A nanobody interface with a bacterial DUF1905 domain-containing protein

The starting design is a nanobody that sits against the strands and a neighbouring helix of its target, a bacterial DUF1905 domain-containing protein.

Target sequence: MKLIEWEVSEDSYQEQIIIPKEIRDLAGEEGISTEVKQKTAVEILNLNTGESYSGRLAITGTNQLYLPVEIQKMLKGSGQIRIRLL

Starting nanobody: DVQLVESGGGLVQPGGSLRLSCAASGDVFRINSMGWYRQAPGKQRELVATITSRGIKVYADSVKGRFTISRDNAKNTVYLQMNSLRPEDTAVYYCNAAVRRSRYLSDEYWGQGTLVTVSS

Here is the predicted structure of the unmutated complex.
């Protein structure tokens, strides 16, 4: 099974994370939608704390994953995370 | 291709310990991470622990302080030492590996699963 994944390192995570163009292109090739107003299944792992989220998150009009408040709290403003498209 | 073979599951009383093993074989050179997921009946599969090729170890909150992941690079084997087991740890435990294909693309591999039952 193919797995599209990347790491993000931010000083502060807000309500959205950019999906890089290379990731959007790969997702398209694998039949995973990253289109605006769609939801996509993801796994987000905080590499500093071990907290994780798995579920479906919305894609915004700026090609970003929308992060609900509980996910933002899980990330606690900083650190490295790993995002996988499921 | 990579194959994962799990072992070490079984029946244990609450408070007991088990050690799971997962041996990887095949094209193991590009393994980016290995780890353990578990799935109890009627529940979603959840991350238990993962270890990256750089040696970063990450644990689910529910197992911190009780479980330890480790890796023997010479054998391409990861271990999950499970201590202070509780009935809620009962699940099928799956080994997982991500094998780097390119910068953002990996091939994901799963083991067959090994059952851990914690019951008196």
């Amino acid at each position: 099974m193919k797995l599209i994944e990347w790491e993000v390192s931010e000083d502060s995570y807000q309500e959205q994370i950019i999906i890089p163009k290379e990731i959007r292109d790969l997702a398209g090739e694998e039949g995973i939608s990253t289109e605006v107003k769609q939801k996509t299944a993801v796994e987000i792992l905080n590499l500093n704390t071990g907290e994780s989220y798995s579920g479906r998150l919305a894609i915004t009009g700026t090609n970003q994953l929308y992060l609900p408040v509980e996910i933002q709290k899980m990330l606690k403003g900083s650190g490295q995370i790993r995002i996988r498209l499921l | 291709d990579v194959q994962l073979v799990e072992s070490g599951g079984g029946l244990v009383q609450p408070g007991g310990s088990l050690r799971l093993s997962c041996a990887a074989s095949g094209d193991v050179f590009r393994i980016n991470s290995m780890g353990w997921y578990r799935q109890a009946p009627g529940k979603q599969r959840e991350l238990v622990a993962t270890i990256t090729s750089r040696g970063i170890k990450v644990y689910a909150d529910s197992v911190k302080g009780r479980f330890t992941i480790s890796r023997d690079n010479a054998k391409n084997t990861v271990y999950l030492q499970m201590n202070s087991l509780r009935p809620e740890d009962t699940a099928v435990y799956y080994c997982n590996a991500a094998v780097r294909r390119s910068r953002y693309l990996s091939d994901e591999y799963w083991g067959q699963g090994t059952l851990v039952t914690v019951s008196s």

Binding has not been measured, and every structure and outcome here is a computed prediction. Residues are numbered sequentially along each chain, not by an antibody scheme.

The binder's CDR3 loop runs alongside the target's first strand, where Tyr104, Ser106 and Glu108 form backbone hydrogen bonds with target Glu5, Leu3 and Met1, respectively. Tyr104 also rests against target Trp6, Glu22 and Ile23. In CDR2, Val58 lies on target Leu45 and Gly50, and Arg54 forms a salt bridge with target Glu7.

Step 1. Alanine in place of Ser106 and aspartate in place of Glu108, both in CDR3, make the modelled interaction much weaker. Besides pairing with the target's backbone, the serine hydrogen-bonds to target Glu5 and the glutamate leans on target Leu3. The shorter side chains may forfeit these contacts, but the variant cannot be placed reliably, and neither replacement can be singled out.

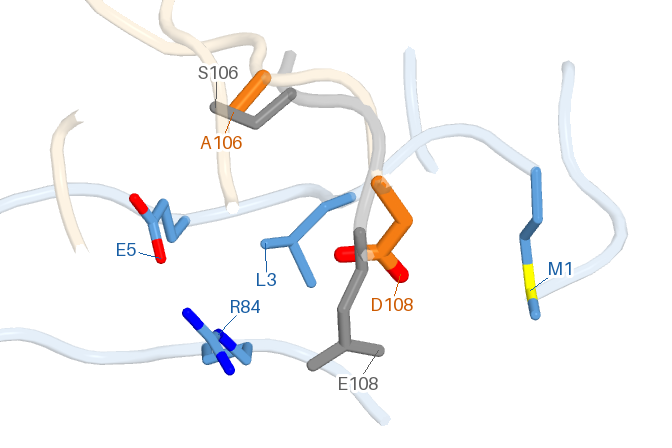
Alanine in place of Ser106 and aspartate in place of Glu108, with old side chains gray, new ones orange, and target Met1, Leu3, Glu5 and Arg84 blue. Dashes in these pictures mark polar contacts in a single prediction; some don't hold up in repeat predictions, and the text doesn't count them.

Step 2. With glutamate in place of Tyr104 and leucine in place of Asp107, predicted affinity is far lower. Asp107 only grazes target Met1 and Lys2, whereas the tyrosine ring covers a partly hydrophobic patch. No dependable arrangement emerges, but losing that ring and bringing a negative charge near target Glu22 is a plausible cause.

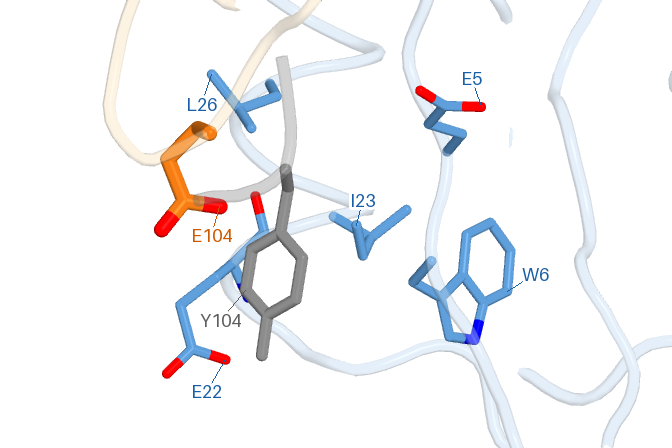
Glutamate in place of Tyr104, overlaid on the earlier pose, with target Glu5, Trp6, Glu22, Ile23 and Leu26.

Step 3. Phenylalanine in place of Val58, in CDR2, has a negative predicted effect. Valine fits against target Leu45 and Gly50, while the variant's position is uncertain. The ring may be too bulky for this spot. The starting sequence remains the working design.

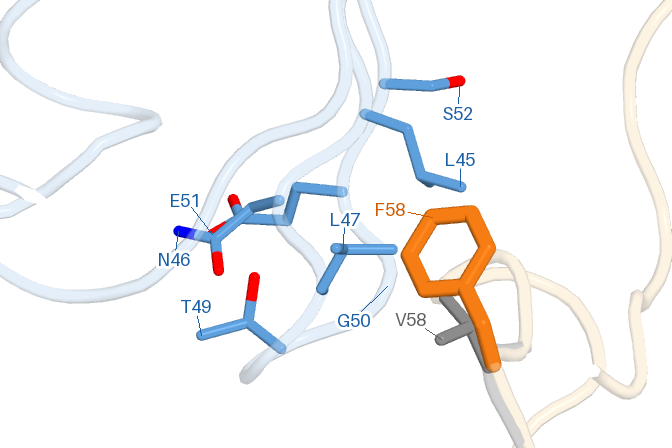
Phenylalanine in place of Val58, overlaid on the earlier pose, with target Leu45, Gly50 and their neighbours.

Step 4. Tryptophan in place of both Tyr59 in CDR2 and Tyr104 in CDR3 strengthens the modelled interaction, and the pair enters the working design. Trp104 keeps the tyrosine's contacts and extends its larger ring to target Pro20 and Leu26, while binder Leu105 gains contact with target Ile4. Neither residue at position 59 touches the target steadily at this stage. The broader packing could explain the gain, but the two contributions cannot be separated.

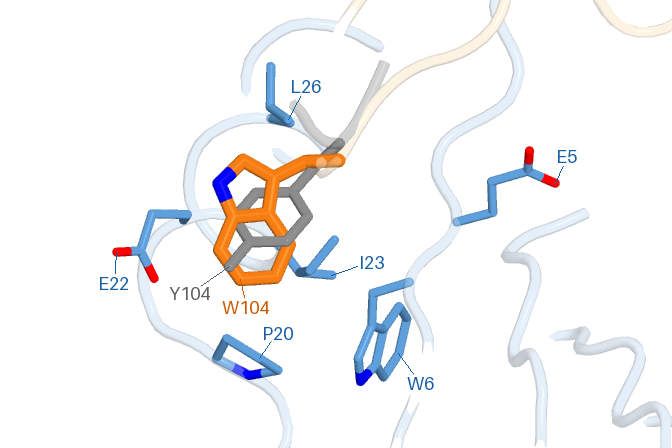
Tryptophan in place of Tyr104, with target Glu5, Trp6, Pro20, Glu22, Ile23 and Leu26.

Step 5. Phenylalanine in place of Arg103, in CDR3, lowers predicted affinity sharply. The arginine only brushes target Glu5 and Trp6, and the variant has no reliable placement, so the contacts do not explain the loss.

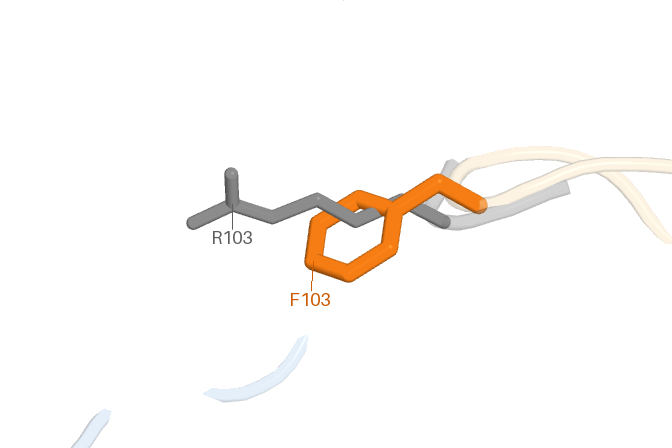
Phenylalanine in place of Arg103, with no target residue close enough to be drawn.

Step 6. With leucine in place of Lys57 in CDR2 and tyrosine in place of Trp104, the modelled interaction gets weaker. Lys57 scarcely reaches target Gly50, while Trp104 lies broadly against the target's helix. The new contacts are uncertain, so the loss could reflect the smaller ring, the removed charge or both.

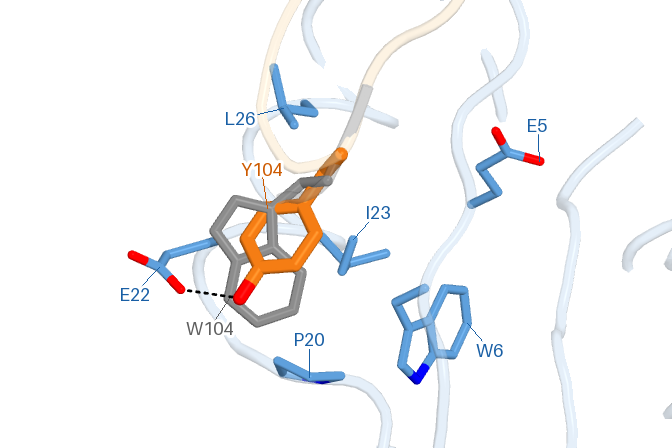
Tyrosine in place of Trp104, with target Glu5, Trp6, Pro20, Glu22, Ile23 and Leu26.

Step 7. Methionine in place of Asp107 and tryptophan in place of Glu108 have a strongly negative predicted effect. Asp107 is peripheral, but Glu108 pairs with the backbone of target Met1 and rests on both Met1 and Leu3. A bulky ring might disturb this end of the pairing, though the variant yields no trustworthy structure to confirm it.

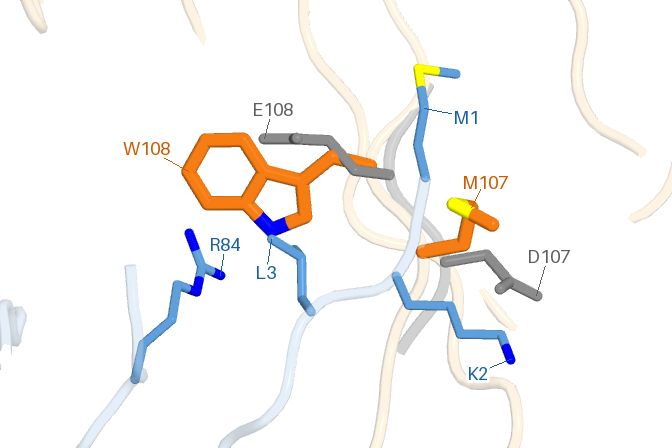
Methionine in place of Asp107 and tryptophan in place of Glu108, overlaid on the earlier pose, with target Met1, Lys2, Leu3 and Arg84.

Step 8. Phenylalanine in place of Thr52, in CDR2, raises predicted affinity greatly and is carried forward. Threonine hardly meets target Leu45, whereas the ring lies against target Leu45, Leu47 and Arg82, probably covering hydrophobic surface that was left open. Elsewhere, binder Ser33 and Tyr37 gain hydrogen bonds to target Arg84 and Glu43, respectively, while those from binder Asn32 to target Glu5 and binder Arg54 to target Gln80 disappear.

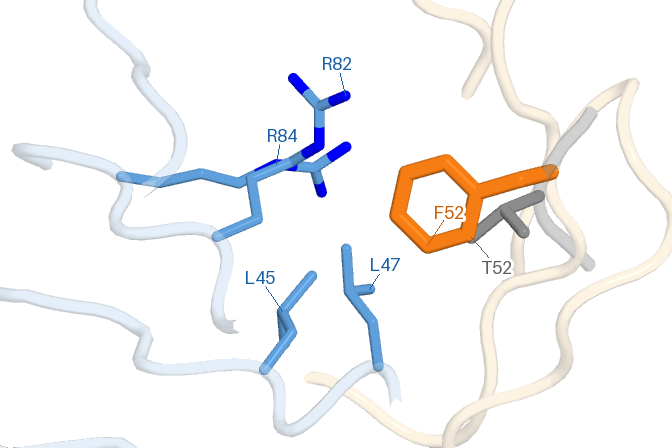
Phenylalanine in place of Thr52, with target Leu45, Leu47, Arg82 and Arg84.

Step 9. Glutamine in place of Val58, together with glutamate in place of Arg100 in CDR3, leaves the modelled interaction far weaker. Arg100 sits near the like charge of target Arg82, so reversing it might seem helpful, yet the variant finds no convincing fit. The longer glutamine may suit target Leu45 and Gly50 poorly, or the glutamate may be repelled by nearby acidic residues.

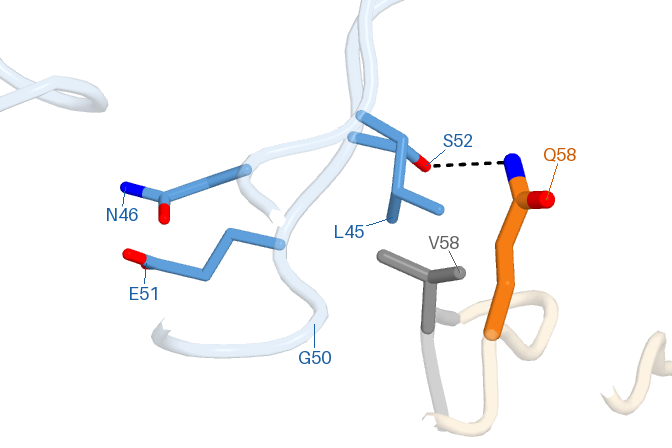
Glutamine in place of Val58, with target Leu45, Asn46, Gly50, Glu51 and Ser52.

Step 10. For serine in place of Thr50 in CDR2 and lysine in place of Glu108, the predicted effect is strongly negative. Thr50 only skims target Arg84, while Glu108 holds the start of the target's first strand. A positive charge may be unwelcome near the target's amino terminus, although the new contacts are unresolved and the serine could share responsibility.

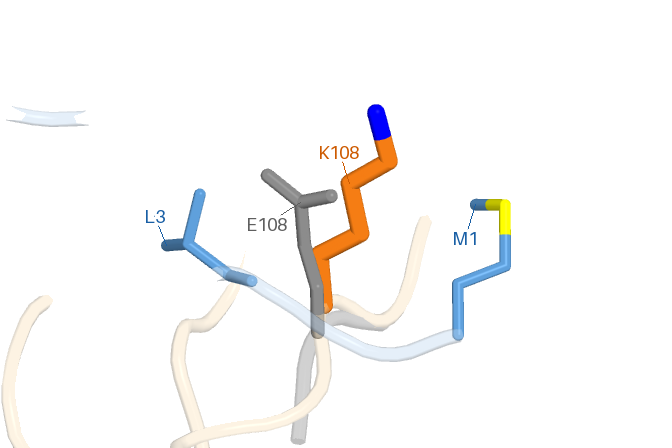
Lysine in place of Glu108, overlaid on the earlier pose, with target Met1 and Leu3.

Step 11. Threonine in place of Val58 and leucine in place of Ser106 give higher predicted affinity, and both join the working design. Threonine, branched like valine, stays on target Leu45 and Gly50. Leucine keeps the backbone bond and packing with target Leu3 but gives up the hydrogen bond to target Glu5, which now forms a salt bridge with binder Arg100. Framework residues Leu47 and Ala60 gain backbone hydrogen bonds to target Ser54 and Ser52, respectively. Binder Tyr37, Trp104 and Leu105 lose their respective contacts with target Arg84, Pro20 and Ile4. The benefit may come from this overall resettling and cannot be assigned to either replacement.

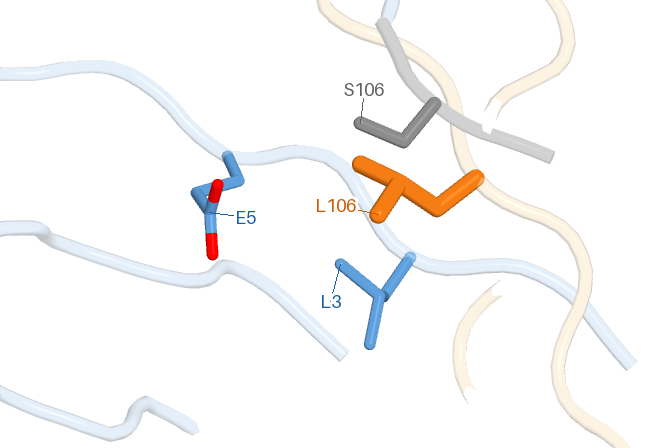
Leucine in place of Ser106, with target Leu3 and Glu5.

Step 12. Serine in place of Arg54 in CDR2 and tyrosine in place of Trp104 leave predicted affinity about the same, and neither is kept. By now binder position 54 has no lasting target contact with either side chain. Tyrosine loses target Leu26 but adds a hydrogen bond to target Glu22, which may compensate.

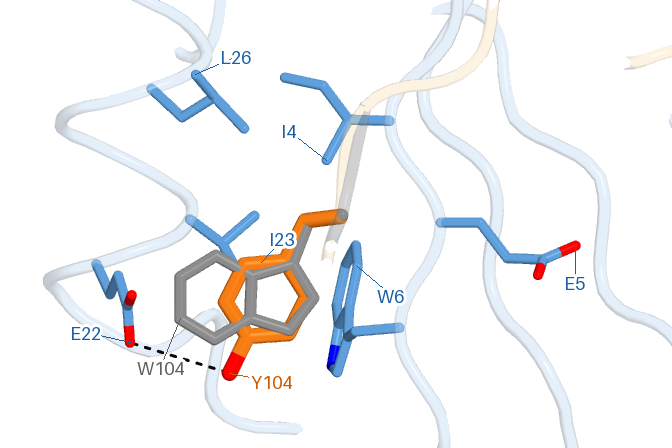
Tyrosine in place of Trp104, with target Ile4, Glu5, Trp6, Glu22, Ile23 and Leu26.

Step 13. With phenylalanine in place of Arg100 and proline in place of Leu105, both in CDR3, the modelled interaction weakens greatly. The first removes the salt bridge to target Glu5, and the second removes a side chain lying on target Lys2 and Glu30. Proline may also distort the paired backbone, but the variant's geometry is too uncertain to tell.

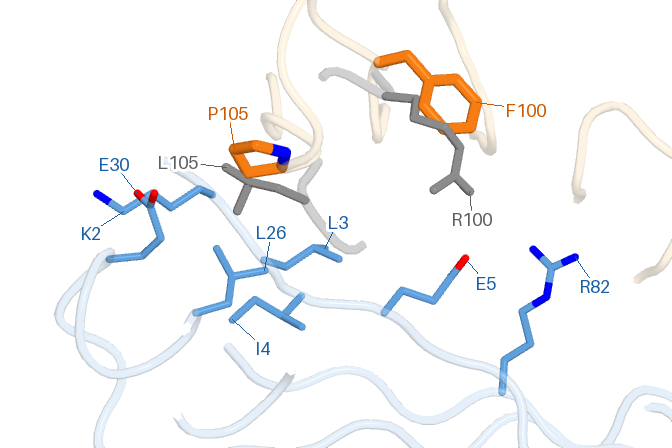
Phenylalanine in place of Arg100 and proline in place of Leu105, overlaid on the earlier pose, with target residues including Lys2, Glu5, Glu30 and Arg82.

Step 14. Tyrosine in place of Ser33 in CDR1 and asparagine in place of Thr58 bring much lower predicted affinity. The small serine hydrogen-bonds to target Arg84, where a ring may crowd the interface, and asparagine lacks the shape that threonine presents to target Leu45 and Gly50. Without a credible placement, either explanation remains possible.

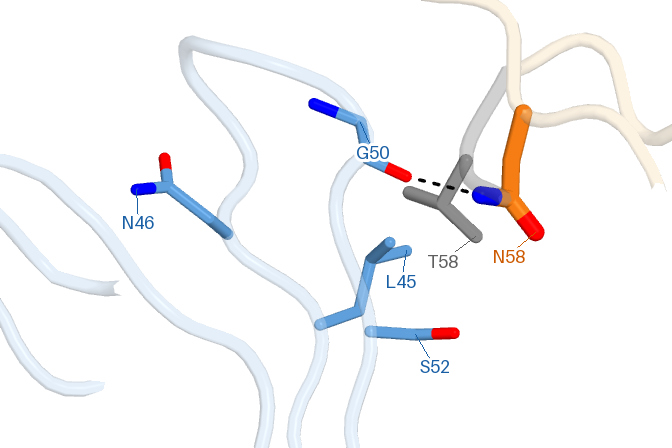
Asparagine in place of Thr58, with target Leu45, Asn46, Gly50 and Ser52.

Step 15. Tyrosine in place of Trp104, now alone, has a roughly neutral predicted effect, and tryptophan stays. Both rings keep the backbone bond to target Glu5 and cover target Trp6, Glu22 and Ile23. Tyrosine again trades contact with Leu26 for a hydrogen bond to Glu22. Their equivalence here cautions against attributing steps 4 and 6 to position 104 alone.

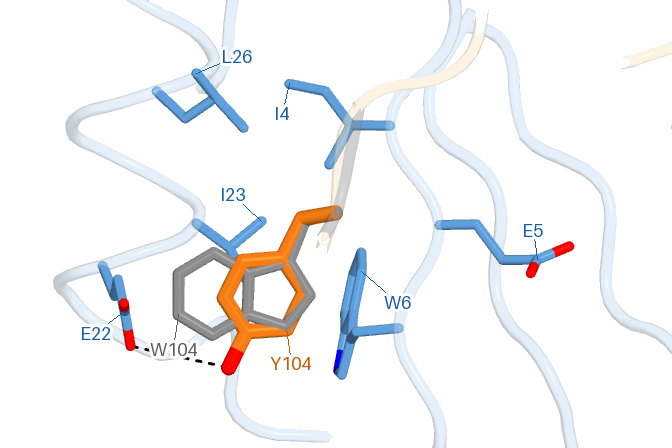
Tyrosine in place of Trp104, beside target Ile4, Glu5, Trp6, Glu22, Ile23 and Leu26.

Step 16. Proline in place of Ile56, in CDR2, leaves the modelled interaction essentially unchanged and is not adopted. Both side chains rest on target Leu47, which may explain the tolerance. The binder's own Leu47 loses its bond to target Ser54 at no evident cost.

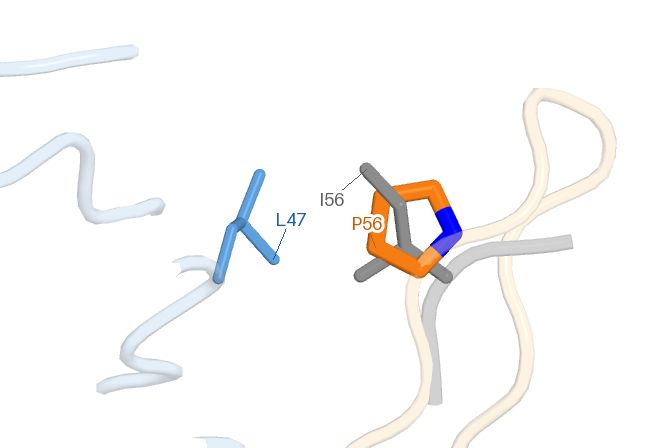
Proline in place of Ile56, with target Leu47.

Step 17. For valine in place of Leu105, the predicted effect is negative, so leucine remains. The shorter side chain still reaches target Glu30 but no longer target Lys2, and the framework bond to target Ser54 is again lost. Binder Arg101 gains contact with target Lys2 and a salt bridge to Glu30, apparently without making up for leucine's reach.

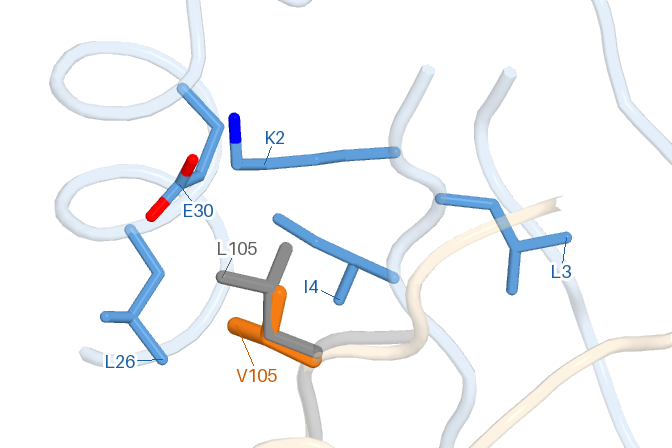
Valine in place of Leu105, with target Lys2, Leu3, Ile4, Leu26 and Glu30.

Step 18. With serine in place of Arg54 and threonine in place of Ile56, predicted affinity holds about level, and the working design stands. Binder position 54 still makes no steady contact, and threonine takes over isoleucine's place against target Leu47, suggesting that this contact is undemanding.

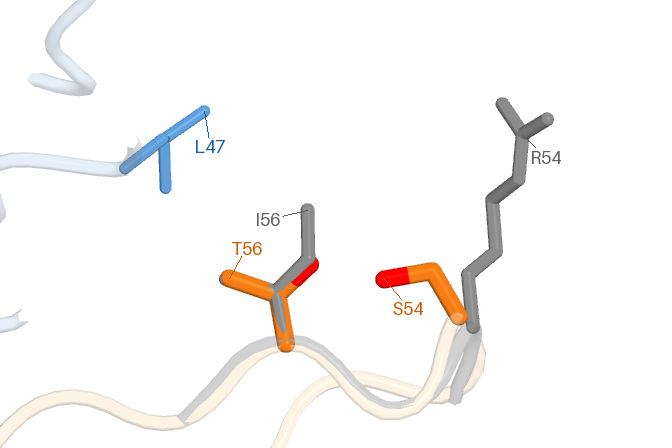
Serine in place of Arg54 and threonine in place of Ile56, with target Leu47.

The best design overall is the working design from step 11: DVQLVESGGGLVQPGGSLRLSCAASGDVFRINSMGWYRQAPGKQRELVATIFSRGIKTWADSVKGRFTISRDNAKNTVYLQMNSLRPEDTAVYYCNAAVRRSRWLLDEYWGQGTLVTVSS

It differs from the start by Phe52, Thr58, Trp59, Trp104 and Leu106. Its predicted affinity is far higher, and its interface is modelled with confidence. In this complex Trp59 lies on target Thr49 and Gly50 and pairs with the backbone of target Gly50 and Ser52, while framework Lys64 forms a salt bridge with target Glu51.

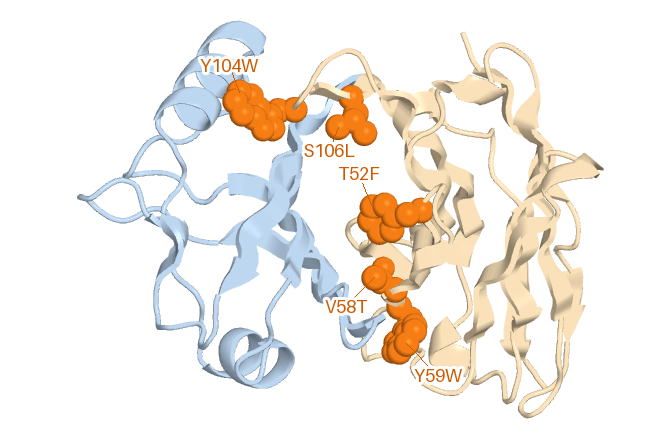
The whole final complex, with the target pale blue, the binder pale orange, and side chains that differ from the start as orange spheres.

The predictions favor a binder that holds two parts of this target. Along the target's first strand, binder positions 104, 106 and 108 supply backbone pairing. Position 104 suits an aromatic ring, either tryptophan or tyrosine, and 105 does better with leucine than valine. Leucine at 106, glutamate at 108 and arginine at 100 belong to the favored arrangement, although each is varied only alongside another replacement.

Around target Leu45 and Leu47, phenylalanine at binder position 52 gives the clearest single predicted gain. Position 58 appears to need a compact, branched side chain such as valine or threonine, while 54 and 56 tolerate the alternatives tried. The predictions argue against phenylalanine at 58 or 103. Less certainly, because the evidence comes from paired replacements, they also disfavor glutamate at 104, proline at 105, a large ring at 33, an amide at 58, and giving up Arg100 or Glu108.